A binder for this site has to solve a mixed chemical problem: the surface combines charged helices, nonpolar side chains and a tail rich in glycine and proline. The target is a helix-turn-helix type 11 domain-containing protein from Levilactobacillus namurensis.

Target sequence: MNQQAALRFLQQNGMKHTPASLQRLIEDGRVTASRQAENLEVDAASLRAYVDQFQRELKSIQRGGFPGPLGF

Starting minibinder: FARRLRALGLGMLRTFEDLARAVQRFMEHVANVLPNSLVEEVDRFIDEFRRARRRGDRRRMRRIYRRFVRRFGRKLPRAIRRAADLLLLALLLA

Computed backbone of the complex, before any changes:
Amino acid sequence: MNQQAALRFLQQNGMKHTPASLQRLIEDGRVTASRQAENLEVDAASLRAYVDQFQRELKSIQRGGFPGPLGF
Amino acid sequence: FARRLRALGLGMLRTFEDLARAVQRFMEHVANVLPNSLVEEVDRFIDEFRRARRRGDRRRMRRIYRRFVRRFGRKLPRAIRRAADLLLLALLLA
């Protein structure tokens, strides 16, 4: 998916990202992406995996379960 | 390093870099729970911390994160604030 679609996907899942923060995820290997011509192509499966992991981490923190397996 | 972090319940963190990555991820969670008006400010802290982490600048990482907790800690739900304080202690002890 392109960059705008990825940001919309994240927003739909309650996550607040910018073009810069998405790029940071990609550079850190948290999300897989490739560049096609001038456009960023974000791998949908990796983005979904990131969202699922993020939401699990948040729930653990809210239950007082930080720093369990989810922060790392 | 590992012994001190294990005493805090953070034994899965084997290196300072593991701890630093965990702190950065935690700051991302904070960005997601704070009001939208604060998101850009939080993102600036994350970016500065990430740059310090990539340089291995431990003193700067500690300084940035200490400022982060001072700036946003009062705005966090209790469970999240407790996690924030634990990570600060870990970062200072490492």

All structures here are computed, so read every binding effect as a prediction, not a measurement. Each mutant is built from and compared with the incumbent, the best design so far.

## Mutant 1

What does N32P + A79P do?

Predicted affinity decreases, and no reliable pose emerges. In the incumbent, binder Asn32, in helix 2, hydrogen-bonds to the backbone of target Gly14 and Lys16 and rests on Phe54, while binder Ala79, in helix 5, touches target Gln62. Proline can distort helices, but this pair cannot show which edit matters.

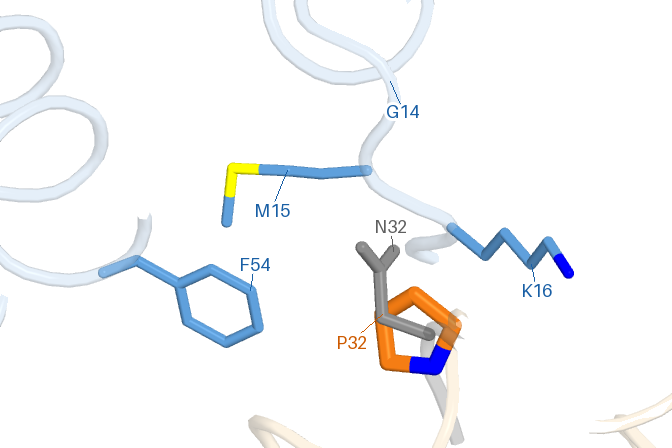
N32P laid onto the incumbent's pose near target Gly14, Lys16 and Phe54, with the old side chain gray, the new one orange and target residues blue. Each close-up shows one of several predicted models, with close polar atoms joined by dashes; only those that persist from model to model count as bonds in the text.

## Mutant 2

How does H29I fare?

It is predicted to be tolerated. Binder His29, in helix 2, lies against target Phe54, Glu57, Leu58 and Ile61 and hydrogen-bonds to Glu57. Isoleucine gives up that bond and Leu58 but keeps the other packing, which apparently suffices here.

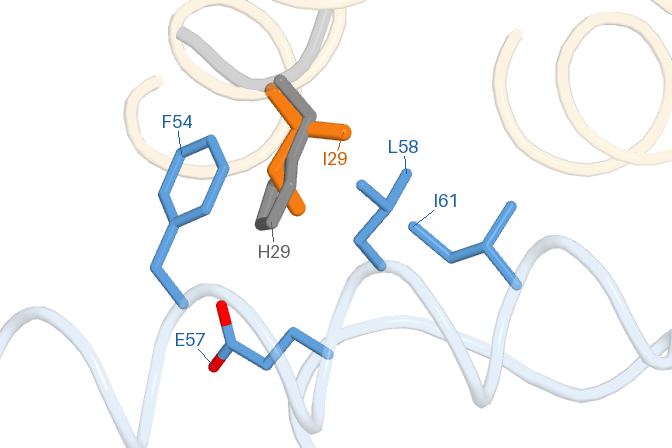
H29I with target Phe54, Glu57, Leu58 and Ile61.

## Mutant 3

What follows from M12D?

The mutant scores level with the incumbent. Binder Met12, in helix 1, leans on target Phe72, whereas aspartate meets Leu70. Methionine's nonpolar contact seems to contribute little.

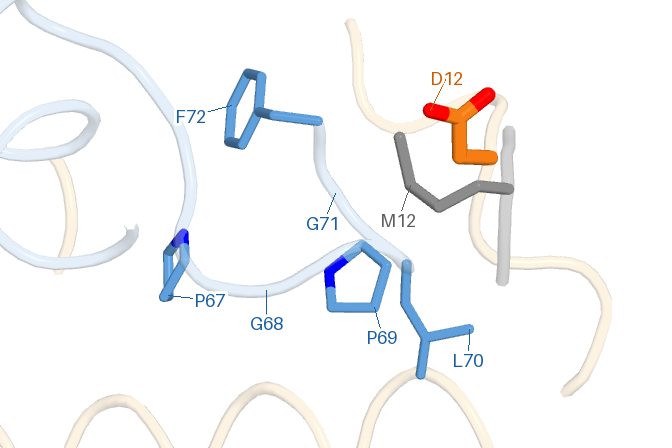
M12D near target Leu70 and Phe72.

## Mutant 4

What about A79P alone?

It is predicted to be harmless. Proline touches target Gln62 just as alanine does. This points to N32P as the likely problem in the first mutant, although that edit is not tested alone.

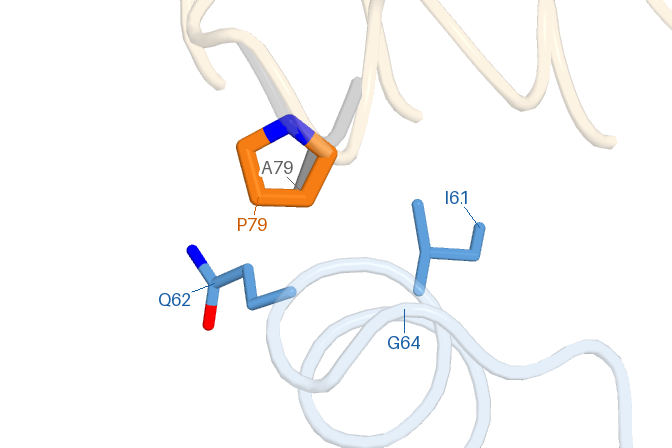
A79P beside target Gln62.

## Mutant 5

What is the effect of R25E?

Predicted affinity holds steady. Binder Arg25, in helix 2, forms a salt bridge with target Glu57; glutamate pairs with target Arg30 instead, plausibly an even trade. Binder Leu10 and Met12 also leave target Phe72.

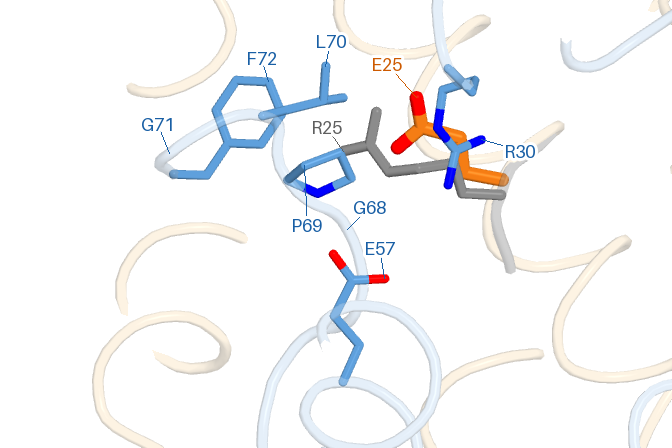
R25E with target Arg30, Glu57 and Phe72.

## Mutant 6

Where does A31L rank?

It scores about the same as the incumbent. Both alanine and leucine at this helix 2 position only graze target Lys16, so the added bulk finds little to grip. Binder Leu10 loses touch with target Phe72.

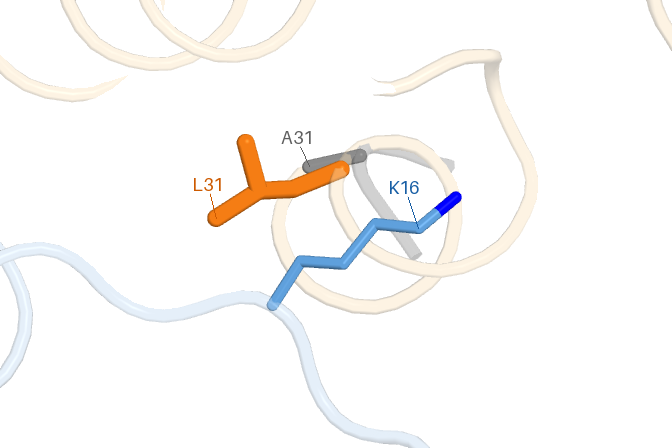
A31L near target Lys16.

## Mutant 7

How does M12G compare?

The edit is predicted to be tolerated. Glycine makes no lasting target contact, and binder Leu10 also releases target Phe72. Helix 1's hold on the tail again looks dispensable.

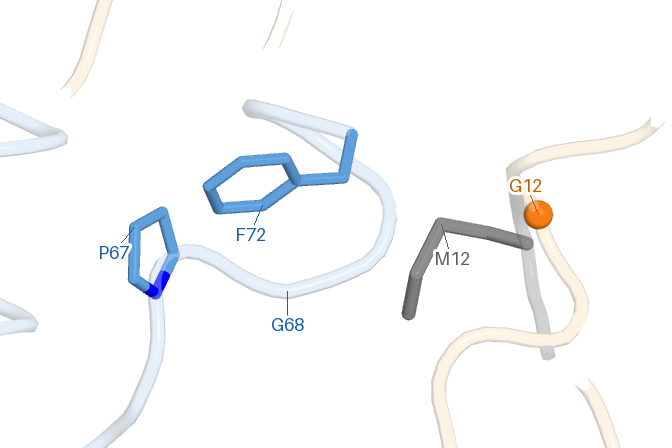
M12G near target Pro67, Gly68 and Phe72.

## Mutant 8

What happens with Q24A?

Predicted affinity barely moves. Binder Gln24, in helix 2, loses its hydrogen bond to target Asp28, binder Arg50 comes near the like-charged target Arg24, and the binder's Leu10 leaves Phe72. An exposed hydrogen bond may be worth little when water can replace it.

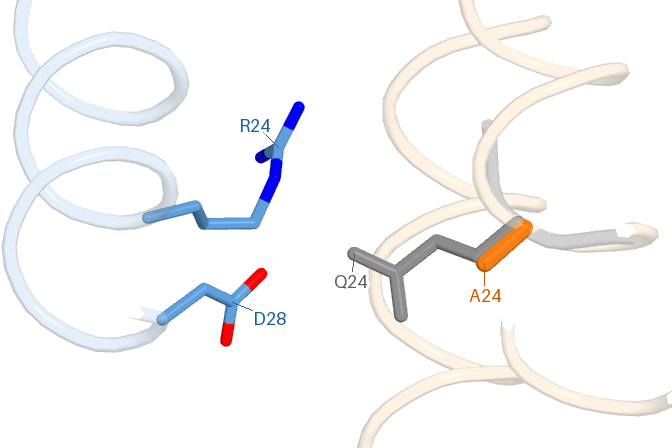
Q24A with target Arg24 and Asp28.

## Mutant 9

How does R50Y fare?

It scores above the incumbent and replaces it. Binder Arg50, in helix 3, lies against target Arg24 and Asp28 and makes salt bridges with Glu27 and Asp28. Tyrosine keeps the packing and hydrogen-bonds to Glu27, while binder Arg21 now pairs with Asp28 and Leu10 leaves the target's Phe72. A neutral ring may suit a spot beside the target's arginine better than another positive charge.

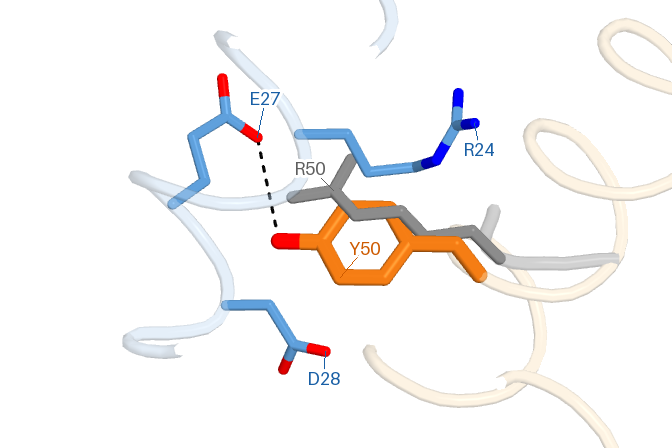
R50Y with target Arg24, Glu27 and Asp28.

## Mutant 10

What does A31V do?

It is predicted to be harmless, and the R50Y design stays. Valine settles against target Lys16, but binder Asn32 loses its backbone hydrogen bond to that residue. The changes may cancel.

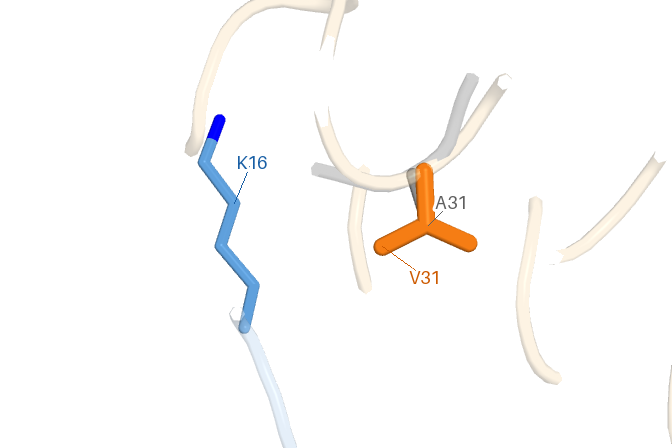
A31V beside target Lys16.

## Mutant 11

What comes of M12G + F49W?

The pair scores level with the incumbent. Binder position 12 goes from brushing target Pro69 to brushing Phe72. At position 49, in helix 3, neither aromatic residue keeps a target contact, so the interface hardly changes.

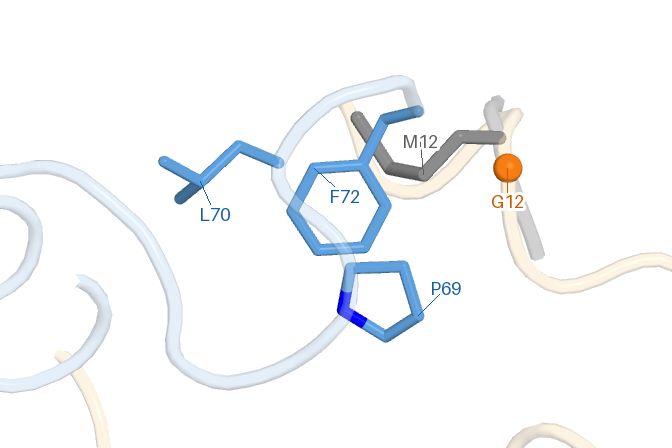
M12G near target Pro69, Leu70 and Phe72.

## Mutant 12

How does R21K + A22S compare?

Predicted affinity increases greatly, and both helix 2 edits are carried forward. Binder Arg21 pairs with target Asp28, whereas lysine lies on Pro69. Binder Ala22 only skims target Pro67; serine hydrogen-bonds to the backbone of Pro67 and Leu70 and nestles against Leu70. Binder Asp18 also reaches Pro69, while Ile80 eases away from target Ile61. Securing the tail probably explains the gain, but neither edit can be credited alone.

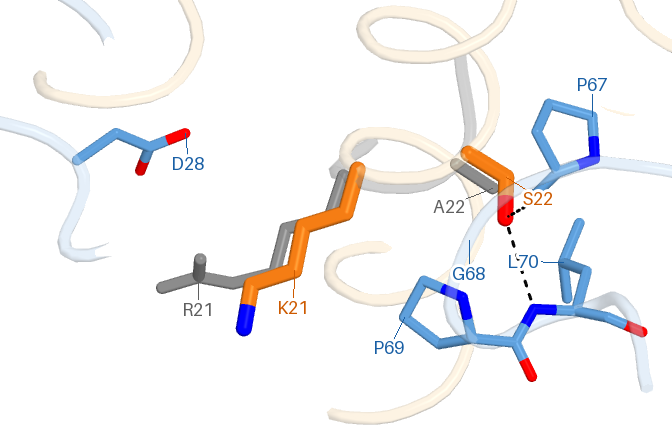
R21K + A22S with target Asp28, Pro67, Pro69 and Leu70.

## Mutant 13

What follows from R54Q?

The edit is predicted to be tolerated. Binder Arg54, in helix 3, has a salt bridge with target Glu27, which glutamine scarcely reaches. That charge pair appears optional.

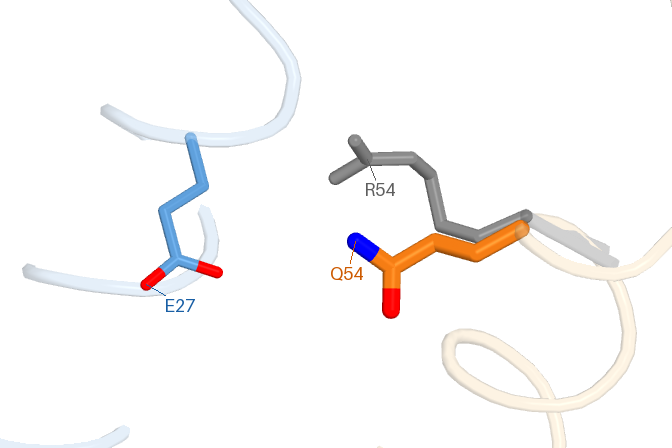
R54Q near target Glu27.

## Mutant 14

What does R25E do in this incumbent?

It is now predicted to be harmful. Here binder Arg25 covers target Pro67 and Gly68 and pairs with Glu57, despite nearby Arg30. Glutamate still touches Arg30, without a salt bridge, but leaves the tail and faces Glu57's negative charge. Binder Arg54 also loses target Glu27. Unlike in the fifth mutant, there is tail packing at this position to lose and no replacement charge pair, which may explain the difference.

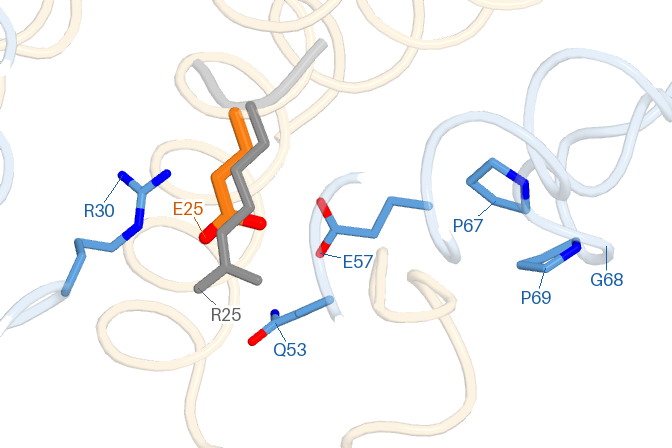
R25E with target Arg30, Glu57, Pro67 and Gly68.

## Mutant 15

Where does H29V rank?

It scores far below the incumbent. Valine keeps target Phe54 and Ile61 but loses Glu57, Leu58 and Pro67. Binder Asp18 and Lys21 release Pro69, and Ser22 loses its bond to Pro67, although Ile80 regains Ile61. Isoleucine was tolerated without the Glu57 hydrogen bond, so valine's shorter reach and the loosened tail are likelier causes, though the two were tested in different backgrounds.

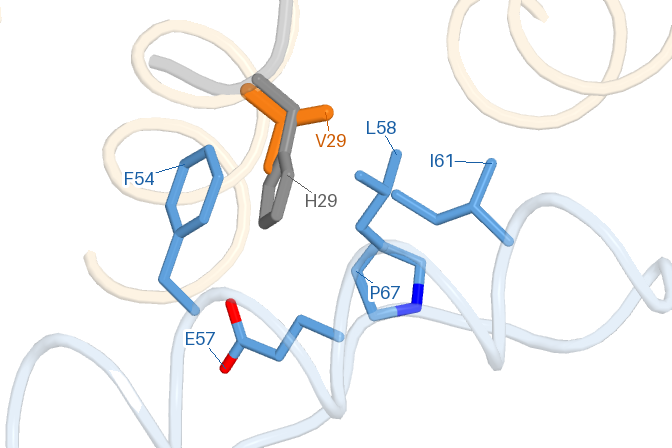
H29V with target Phe54, Glu57, Leu58, Ile61 and Pro67.

## Mutant 16

What is the effect of E28P + R54G?

The pair is predicted to be severely damaging, and its pose is uncertain. In the incumbent, binder Glu28 pairs with target Arg30, and binder Arg54 with target Glu27. Since R54Q was tolerated, proline within helix 2 is a reasonable suspect, but glycine could also weaken helix 3.

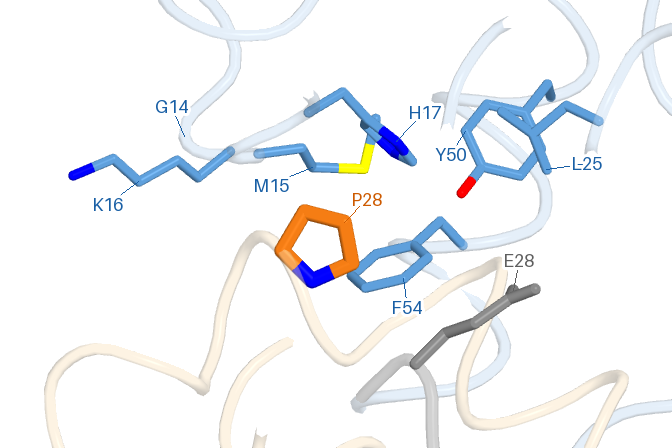
E28P laid onto the incumbent's pose, with target Met15, Lys16, Leu25 and Phe54.

## Mutant 17

How does I80F fare?

It is predicted to be advantageous and becomes the incumbent. Binder Ile80, in helix 5, hardly reaches target Ile61, whereas phenylalanine covers both Leu58 and Ile61. Binder Arg82 also gains a hydrogen bond to the backbone of target Gly64. The larger ring probably fills out this nonpolar patch.

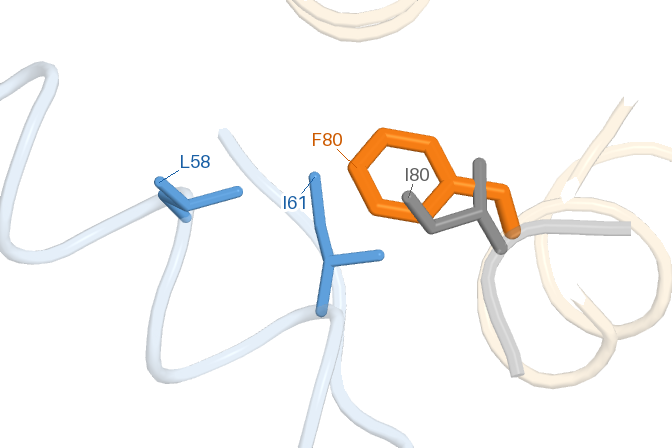
I80F with target Leu58 and Ile61.

## What the target wants

The best design carries R21K + A22S + R50Y + I80F and scores far above the start, with a confidently modeled interface.

Final sequence: FARRLRALGLGMLRTFEDLAKSVQRFMEHVANVLPNSLVEEVDRFIDEFYRARRRGDRRRMRRIYRRFVRRFGRKLPRAFRRAADLLLLALLLA

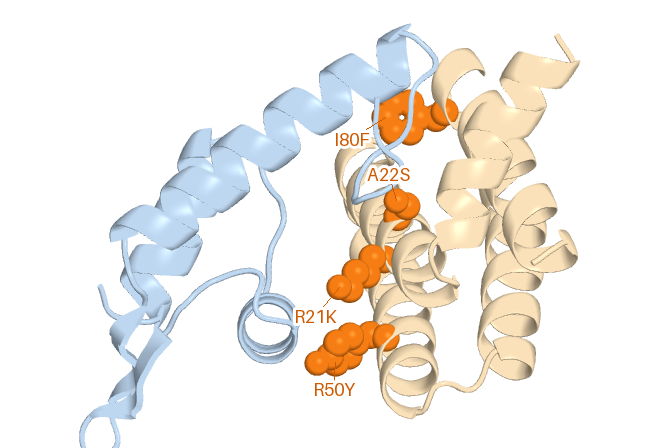
The whole final complex, with the target pale blue, the binder pale orange and side chains that differ from the start as orange spheres.

The predictions favor covering the target's nonpolar patch of Phe54, Leu58 and Ile61 with substantial side chains, here binder Phe26, His29 and Phe80. They also favor holding the target's tail from Pro67 to Leu70: binder Ser22 offers a small hydroxyl group to its backbone, while Lys21 and Arg25 lay long side chains along it.

On the target's charged helix, the models prefer the neutral ring and hydroxyl of binder Tyr50 to arginine. Binder Asp43 and Asp47 pair with target Arg24, and Arg53 with target Asp28, though these positions are untested. Binder Asn32 supplies an amide to the target's backbone at Gly14 and Lys16.

The predictions argue against valine at binder position 29, glutamate at 25 once the tail is held, and probably proline within helix 2. Edits at binder positions 12, 24, 31, 49 and 79, like glutamine at 54, offer little predicted gain.